The binder covered a surface of a SnoaL-like domain-containing protein from Actinomycetes where a helix lies alongside a β-strand, presenting aromatic side chains, charged groups and accessible backbone. The binder was a 116-residue nanobody, numbered here sequentially along its chain rather than by an antibody scheme. All structures and outcomes were computed by prediction, and none was measured in an assay.

Target sequence: MTAATREVFERYHACWEARDPDRIAELHTADSVFHLHSGQAPVRGRAAVREAAAGMFALVPDLAFTFVSLRTGEDFWVVQWKLTGTSVSGAAVDVDLADFVVVENGAVKEKHSYVDGMAMQAALASPEAAGAETH

Starting nanobody: QVQLVESGGGLVQPRGSLRLSCAASGFTFSDAPMSWYRQAPGKEREMVSTIFVSGKVTNYSDSVKGRFTISRDNAKNTVYLHMNSLKPEDTAVYYCNANSDEPIPWGQGTQVTVSS

Backbone model:
């Protein structure tokens, strides 16, 4: 039933809107994979998911999602967002994002995020290159 | 048949308020995220706000955050947009639509005009 998958999507996205890495990680399976397909290696397990989410919020403190579309199956969803923000280095984030998410037993088993790699990699991969001092 | 009927638009002064309604029929309203869009003359239609199935999770474009509130009443198959602190740049035809498995035809929309 796709209704159960939509319920997981809503709970999961609410945690990203709250910018709460601990709650995000709790909604992943213990062996979950999170992969930002922008030159990043995948991370595995709840602790790594927590760290990855926390890192994204630290680099882009105003990270925001604007909804475009959602398609759901029995145990997966694909959601499209416009992802916006300004990195701590001053780089603009303004990219189309698609997430392919696999659900297992009401939790996120896999999350694959696909973005415009040039804009995202500039915002996430080079905070020191922009010369910003965070303190 | 599938139908979306927007209403509640009008002419308002800056910093005024309006409440838009969208009555839906012909599809399972309670299973679909609902969105408001707007289109100003000569511009592309843009997403304004989305409300998800539970009614508890919402999403807003940056241009309307803090000023507009989306809500839904699944018993009445209706989605609302409460618009506060209106500005001339909010002038547009407002449309609702659904994230449904099948394409949902656009309604006629409702005109919102904020005087300058």
């Amino acid at each position: 039933m796709t209704a159960a998958t939509r319920e997981v999507f809503e709970r999961y996205h609410a945690c990203w809107e709250a910018r709460d890495p601990d709650r995000i990680a709790e909604l992943h399976t213990a062996d979950s994979v999170f992969h930002l397909h922008s030159g990043q290696a995948p991370v595995r397990g709840r602790a790594a998911v927590r760290e990855a989410a926390a890192g994204m919020f630290a680099l882009v403190p105003d990270l925001a999602f604007t909804f475009v579309s959602l398609r759901t199956g029995e145990d997966f969803w694909v959601v499209q967002w416009k992802l916006t923000g300004t990195s701590v280095s001053g780089a603009a984030v303004d990219v189309d994002l698609a997430d392919f998410v696999v659900v297992e037993n009401g939790a996120v088993k896999e999350k694959h995020s696909y973005v415009d790699g040039m804009a995202m990699q500039a915002a996430l991969a080079s905070p020191e290159a922009a010369g910003a001092e965070t303190h | 048949q599938v139908q979306l009927v927007e209403s509640g638009g009008g002419l308002v002064q800056p910093r005024g308020s309006l409440r838009l309604s969208c009555a839906a029929s012909g599809f399972t309203f309670s299973d679909a995220p609902m969105s408001w869009y707007r289109q100003a003359p000569g511009k592309e239609r843009e997403m304004v706000s989305t409300i998800f199935v539970s009614g508890k999770v919402t999403n807003y474009s940056d241009s309307v955050k803090g000023r507009f509130t989306i809500s839904r009443d699944n018993a009445k198959n209706t989605v609302y947009l409460h618009m506060n602190s209106l500005k001339p740049e909010d002038t547009a035809v407002y449309y609702c639509n659904a994230n449904s498995d099948e394409p949902i035809p656009w309604g006629q929309g409702t005109q919102v005009t904020v005087s300058s």

In the starting model, the binder's CDR2 loop spanned Phe9 and Glu10 on the target's helix and Phe65 and Phe67 on its strand. Framework residue Met47 lay against the target's Thr66 and Phe67, and CDR3 reached its Leu70. Below, edited residues are always the binder's, and the partners they contact are the target's. The starting design was the first running best.

## Variant 1: Thr50→Ser, Phe52→Tyr

In CDR2, Thr50 rested on Phe67, and Phe52 lay against Phe9, Glu10 and Phe67. Introducing both edits brought a large decline in predicted binding, and no reliable pose emerged. Serine lacks threonine's methyl group, while tyrosine adds a hydroxyl in largely nonpolar surroundings. Either could have disturbed the packing around Phe67.

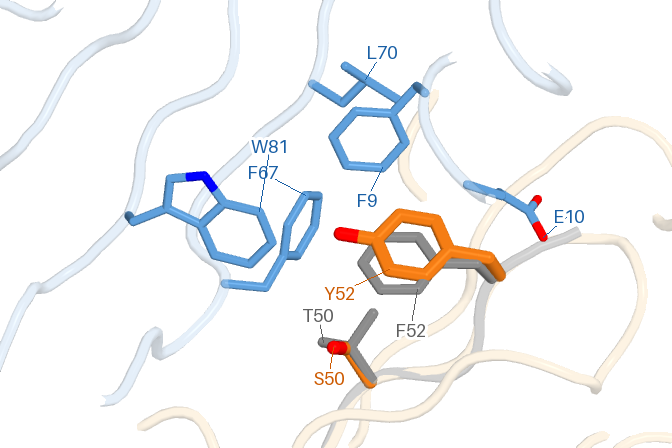
Phe52→Tyr and Thr50→Ser laid onto the earlier pose near Phe9, Glu10 and Phe67, with old side chains gray, new ones orange and target residues blue. Throughout, dashed lines are the polar contacts of just the one model drawn; the text follows the consensus of the predictions, so the two can differ.

## Variant 2: Ser54→Glu, Val57→Thr

Ser54 hydrogen-bonded to Glu10 through both its backbone and its hydroxyl, and Val57, also in CDR2, leaned on the same glutamate. Modelled binding deteriorated sharply, leaving the binder's placement uncertain. Replacing a hydrogen-bond donor with a negative charge beside Glu10 was a plausible cause, although the more polar Thr57 may have contributed.

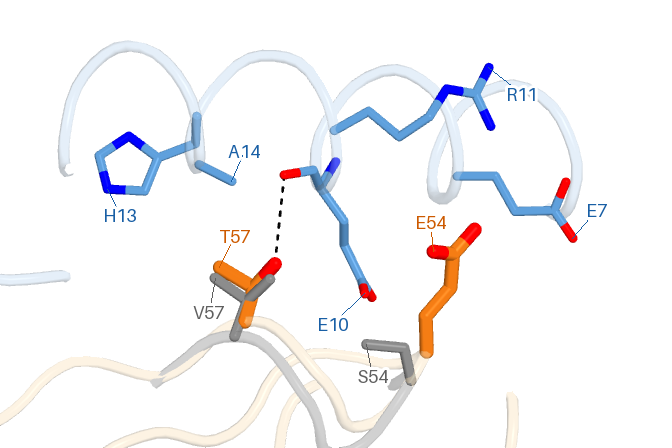
Ser54→Glu and Val57→Thr, with the target's Glu7, Glu10, Arg11, His13 and Ala14.

## Variant 3: Ser35→Arg, Phe52→Leu, Asp101→Leu

Ser35 in CDR1 grazed Phe67, Phe52 bridged helix and strand, and Asp101 in CDR3 had no stable partner. Once these edits were made, the predicted interaction was severely undermined, and no dependable complex formed in the model. Arginine may have been too large for the space beside Phe67, and leucine may have replaced the flat ring of Phe52 poorly.

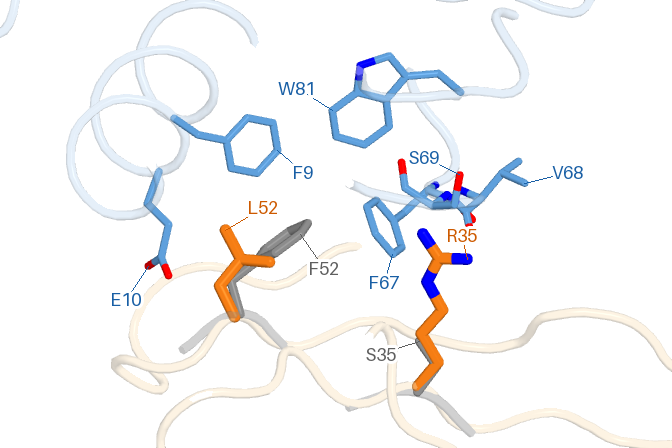
Phe52→Leu and Ser35→Arg laid onto the earlier pose, near the target's Phe9, Glu10, Phe67 and Trp81.

## Variant 4: Thr50→Val, Asn99→Leu

Thr50 touched Phe67, while Asn99 in CDR3 packed against Phe67 and Leu70 and hydrogen-bonded to the Leu70 backbone. Compared with the running best, the pair produced much looser predicted binding, without a well-defined pose. Both edits exchanged a polar side chain for a nonpolar one of similar size. Leucine cannot hydrogen-bond through its side chain, so the link to the strand was probably lost.

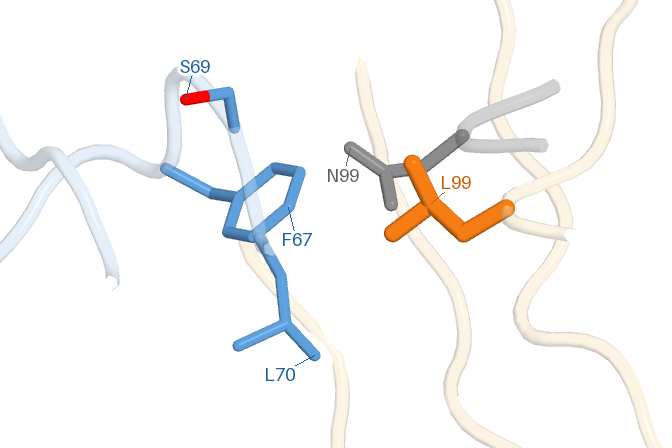
Asn99→Leu, with the target's Phe67, Ser69 and Leu70.

## Variant 5: Asp31→Val, Thr50→Ile

Asp31 in CDR1 only brushed Arg6, and Thr50 sat against Phe67. These edits led to a steep decline in computed binding, and the model could not place the binder with confidence. Valine removed a negative charge near the arginine, and isoleucine added bulk in place of a hydroxyl. Their effects could not be separated.

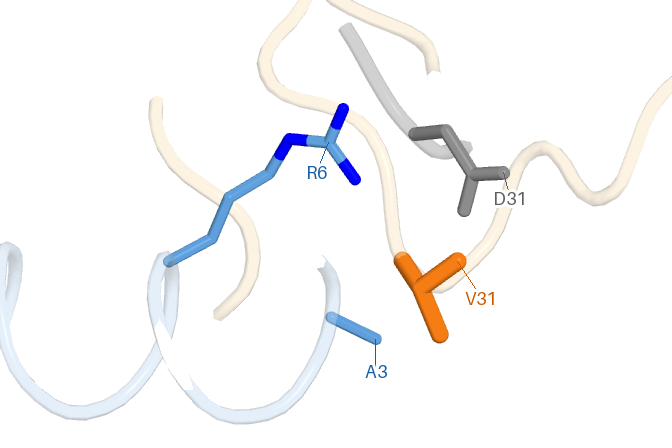
Asp31→Val, with the target's Ala3 and Arg6.

## Variant 6: Phe52→Val, Val53→Asn

Phe52 contacted Phe9, Glu10 and Phe67, and the backbone of its CDR2 neighbour Val53 hydrogen-bonded to Glu10. Predicted binding deteriorated greatly, with no trustworthy pose. Valine was probably too short to fill the space left by the ring. Asparagine retains the backbone donor, so its role was less clear.

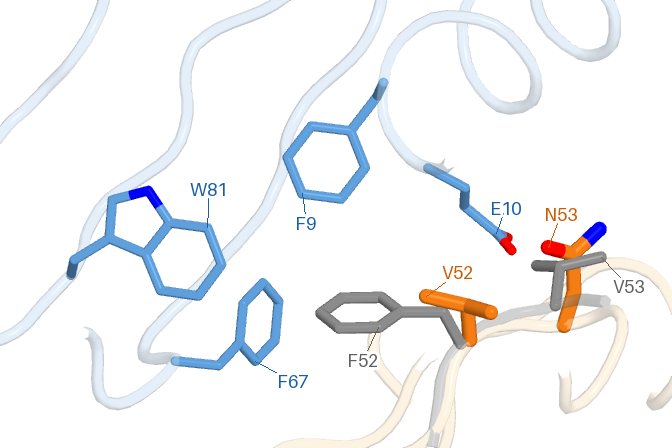
Phe52→Val and Val53→Asn laid onto the earlier pose, beside the target's Phe9, Glu10, Phe67 and Trp81.

## Variant 7: Asp31→Pro, Phe52→Tyr, Val57→Pro

Asp31 lay at the fringe of Arg6, Phe52 sat among the target's phenylalanines, and Val57 touched Glu10. With these edits in place, the modelled interaction was greatly weakened and its geometry unresolved. Proline restricts the backbone and removes its amide hydrogen, so CDR1 or CDR2 may have been distorted. Tyr52 was again only one of the possible causes.

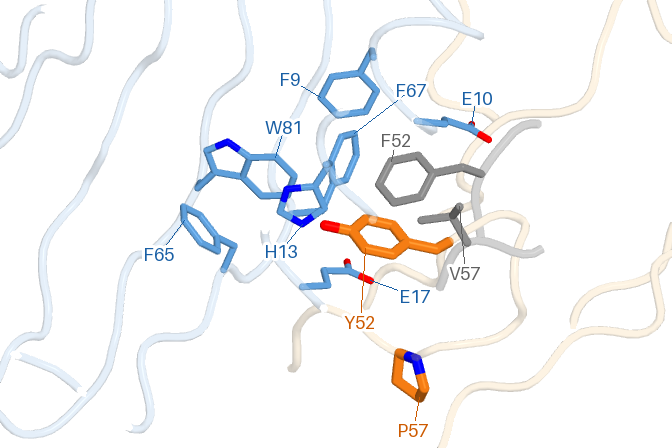
Phe52→Tyr and Val57→Pro, with target residues including Phe9, Glu10, His13 and Phe67.

## Variant 8: Phe52→Leu, Asp101→Asn

Phe52 packed between helix and strand, whereas Asp101 made no persistent contact. Relative to the running best, this variant gave far looser predicted binding and no credible pose. Because the aspartate had no steady partner to lose, removal of the aromatic ring was the likelier explanation.

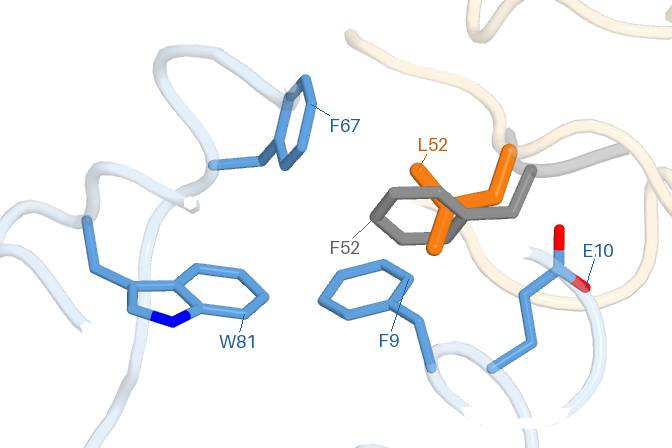
Phe52→Leu, with the target's Phe9, Glu10, Phe67 and Trp81.

## Variant 9: Val53→Ala, Glu102→Tyr

Val53 bonded to Glu10 through its backbone, and Glu102 in CDR3 had no steady contact. Introducing the pair improved predicted binding, and this variant became the running best.

Ala53 kept the backbone hydrogen bond, Tyr102 found no stable partner, and Asp31 now packed against Arg6. The smaller alanine may have let the binder settle closer to the helix, but the contacts did not establish which edit helped.

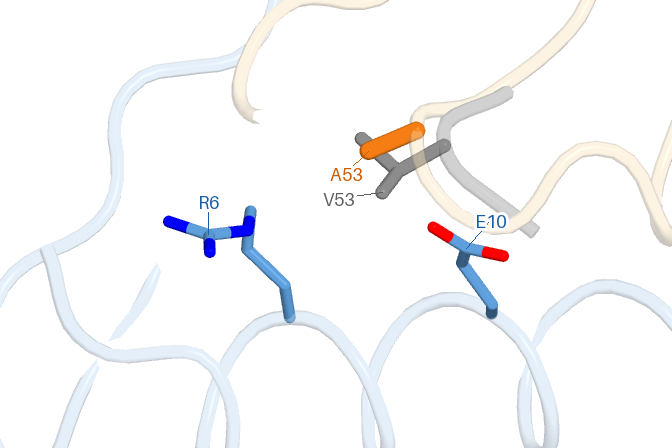
Val53→Ala, with the target's Arg6 and Glu10.

## Variant 10: Val57→Ile, Asp101→Ala

In the new running best, Val57 rested on Glu10 and Asp101 lightly touched Arg71. Computed binding deteriorated markedly. Ile57 still packed against Glu10, while Ala101 had no lasting contact. Crowding at the helix or loss of a polar group near Arg71 may have mattered, but such small contact changes did not explain so large a drop.

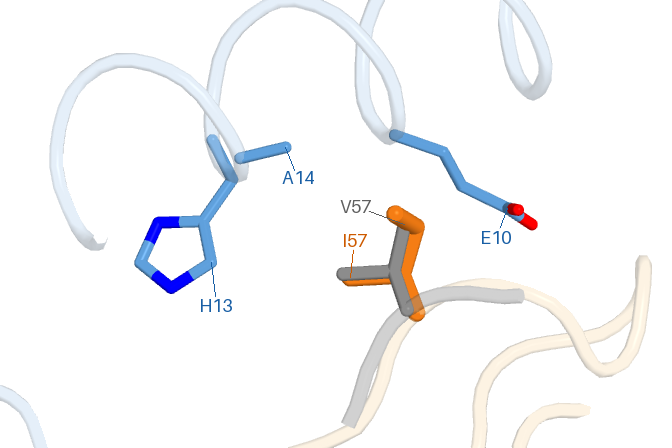
Val57→Ile, with the target's Glu10, His13 and Ala14.

## Variant 11: Asn59→Thr, Asn99→Asp

Asn59 in CDR2 hydrogen-bonded to Glu17 and the backbone of Phe65 and Phe67, and it packed on Phe67. Asn99 lay against Phe67, Ser69 and Leu70 and bonded to the Leu70 backbone. Once both edits were made, the predicted interaction was strengthened, and both were carried forward.

Thr59 gave up the hydrogen bonds and packed on Glu17. Asp99 stopped packing on Leu70 but kept the bond to its backbone and formed a salt bridge with Arg71. Asp101 also paired with Arg71, the backbone of Ser100 bonded to it, and Phe52 reached Trp81. Closer engagement of Arg71 by CDR3 may have accounted for the gain, though neither edit was tested alone.

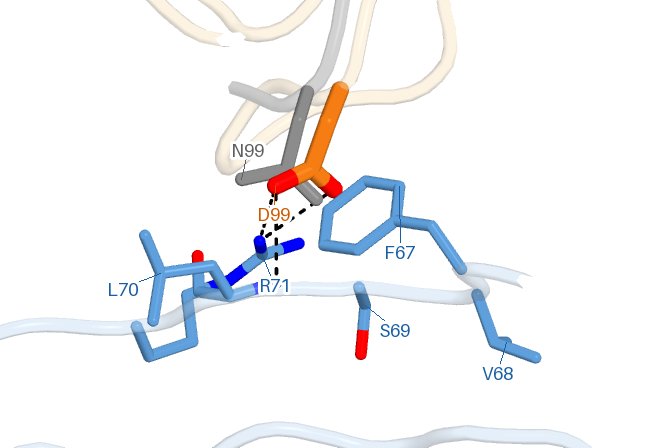
Asn99→Asp, with the target's strand from Phe67 to Arg71.

## Variant 12: Ser30→Gln, Phe52→Trp, Ser54→Tyr

Ser30 in CDR1 had no regular partner, Phe52 touched Phe9, Glu10, Phe67 and Trp81, and Ser54 hydrogen-bonded to Glu10. Against the running best, these edits produced much weaker predicted binding and an indeterminate pose. Tryptophan may have overfilled the aromatic site, and tyrosine would hold its hydroxyl too far out to reproduce the serine's bond.

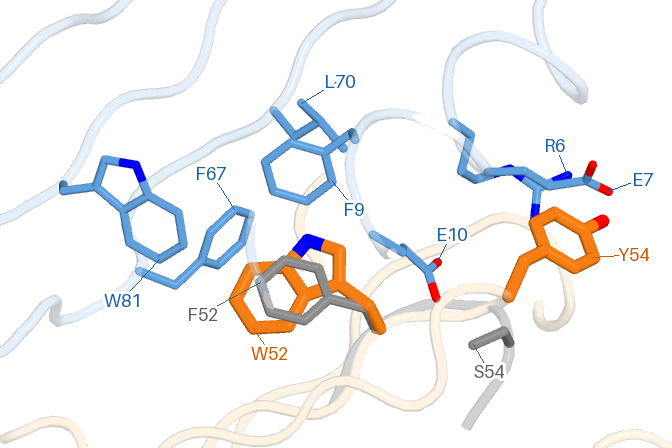
Phe52→Trp and Ser54→Tyr laid onto the earlier pose, near the target's Arg6, Phe9, Glu10, Phe67 and Trp81.

## Variant 13: Ser35→Asp, Ser54→Lys

Ser35 made glancing contact with Phe67, and Ser54 bonded to Glu10. The edits caused a large decline in modelled binding, with no settled placement. Although lysine complements the charge of Glu10, it may have been too long for a site suited to serine. Burying an aspartate near Phe67 could also have been costly.

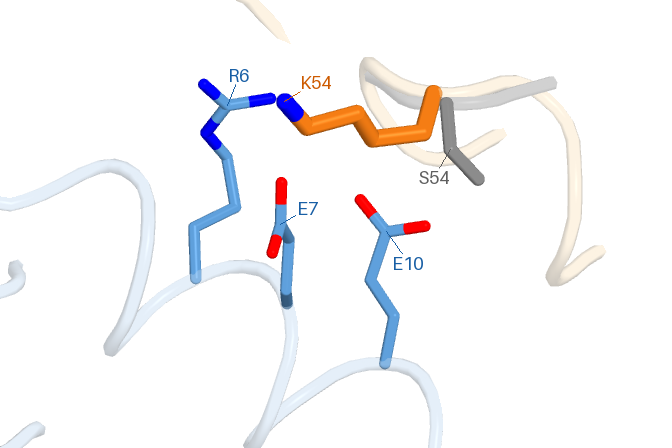
Ser54→Lys laid onto the earlier pose, with the target's Arg6, Glu7 and Glu10.

## Variant 14: Ser30→Thr, Thr58→Pro

Ser30 had no consistent contact, and Thr58 in CDR2 just reached Glu17. Predicted binding deteriorated substantially. Neither new residue steadily touched the target, but Val57 moved from Glu10 to Ala14 and Glu17. Proline may have strained the end of CDR2, although the contacts alone did not account for the loss.

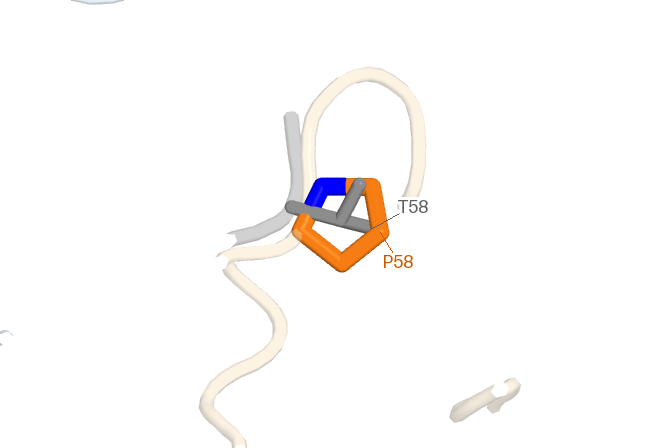
Thr58→Pro, with no target residue close enough to be drawn.

## Variant 15: Thr50→Ala, Phe52→Val

Thr50 and Phe52 both lay against Phe67, and Phe52 also met Phe9, Glu10 and Trp81. With both replaced, the computed interaction was badly undermined, and no reliable pose remained. Shortening both side chains probably left a gap over the target's aromatic patch.

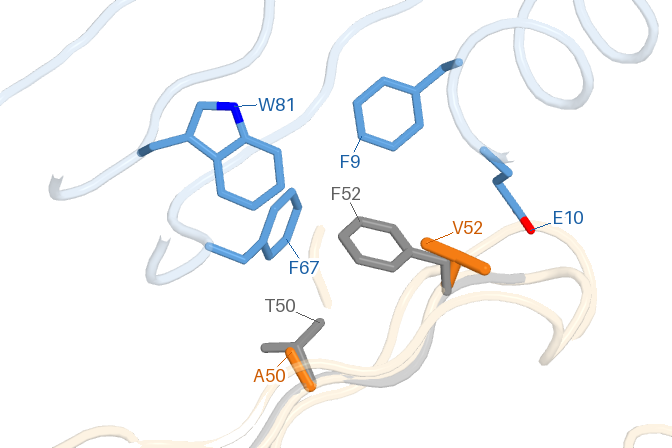
Phe52→Val and Thr50→Ala laid onto the earlier pose, with the target's Phe9, Glu10, Phe67 and Trp81.

## Variant 16: Ser35→Phe, Asp99→Leu

Ser35 skimmed Phe67, while Asp99 packed on Phe67 and Ser69, bonded to the Leu70 backbone and paired with Arg71. Compared with the running best, the variant showed far looser predicted binding and could not be placed confidently. As in variant 4, leucine could not supply the polar contacts of position 99. Phenylalanine may also have crowded Phe67.

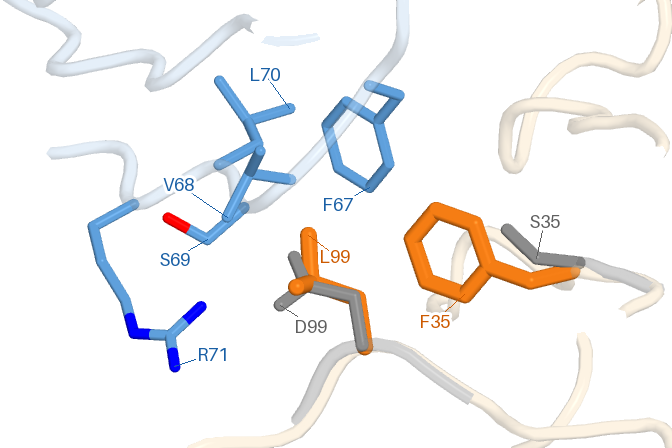
Asp99→Leu and Ser35→Phe laid onto the earlier pose, along the target's strand from Phe67 to Arg71.

## Variant 17: Pro33→Leu, Asp99→Asn, Asp101→Asn

Pro33 in CDR1 packed on Phe67. Asp99 touched Phe67 and Ser69 and bonded to the Leu70 backbone, and both aspartates formed salt bridges with Arg71. Introducing these edits improved predicted binding, and the variant became the running best.

Leu33 reached Arg6 as well as Phe67. The restored Asn99 packed on Phe67 and Leu70 and kept the backbone bond, while Asn101 lay against Arg71 and bonded to the Thr72 backbone. The backbone of Asp31 gained a bond to Arg6, Met47 shifted from Thr66 to Phe67, Phe52 exchanged Phe67 for His13, and Val57 left Glu10. The salt bridges to Arg71 were therefore dispensable here, perhaps offset by broader packing and the new hydrogen bonds.

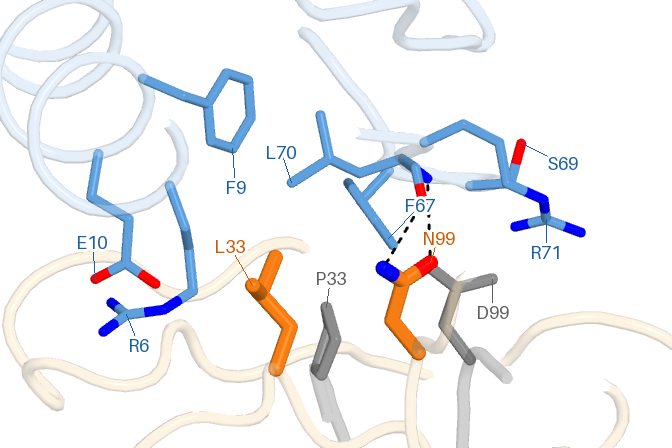
Asp99→Asn and Pro33→Leu, with target residues including Arg6, Phe67, Leu70 and Arg71.

## The final design

Variant 17 was the best overall, with a confidently modelled interface and far better predicted binding than the starting design. It carried Pro33→Leu, Val53→Ala, Asn59→Thr, Asp101→Asn and Glu102→Tyr, with position 99 back at asparagine.

Final nanobody: QVQLVESGGGLVQPRGSLRLSCAASGFTFSDALMSWYRQAPGKEREMVSTIFASGKVTTYSDSVKGRFTISRDNAKNTVYLHMNSLKPEDTAVYYCNANSNYPIPWGQGTQVTVSS

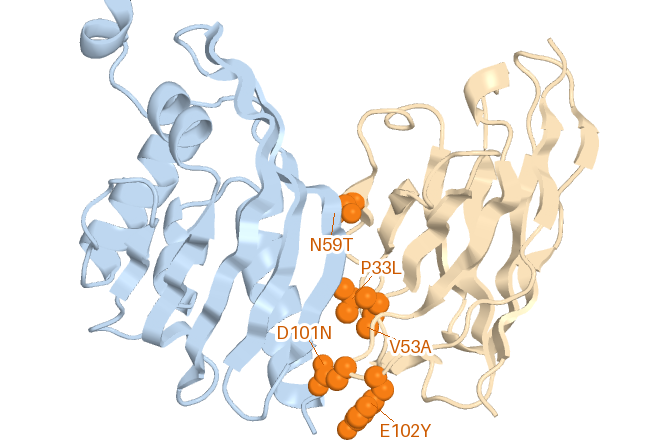
The whole final complex, with the target pale blue, the binder pale orange and side chains that differ from the start as orange spheres.

## What the predictions favored

Because edits always came in groups, these preferences are inferences. Along the target's helix, the predictions favored the binder's Phe52 against Phe9, Glu10 and His13, with small Ala53 and Ser54 hydrogen-bonding to Glu10. The binder's Asp31 formed a salt bridge with the target's Arg6, and its Val57 rested on Ala14 and Glu17.

Along the strand, they favored covering the target's Phe67 with nonpolar Leu33 and Met47 and compact Thr50 and Thr59. The target's backbone called for polar partners: the binder's Thr59 bonded at Phe67, Asn99 at Leu70 and Asn101 at Thr72. The binder's Tyr60 and Ser100 added bonds from their own backbones to Thr66 and Arg71. Position 99 accepted asparagine or aspartate, suggesting that a short hydrogen-bonding side chain mattered more than charge.

Every variant that replaced the binder's Thr50, Phe52, Ser54 or Val57 was predicted to bind far worse. The predictions also argued against bulky or charged residues at position 35, leucine at position 99 and new prolines in CDR2.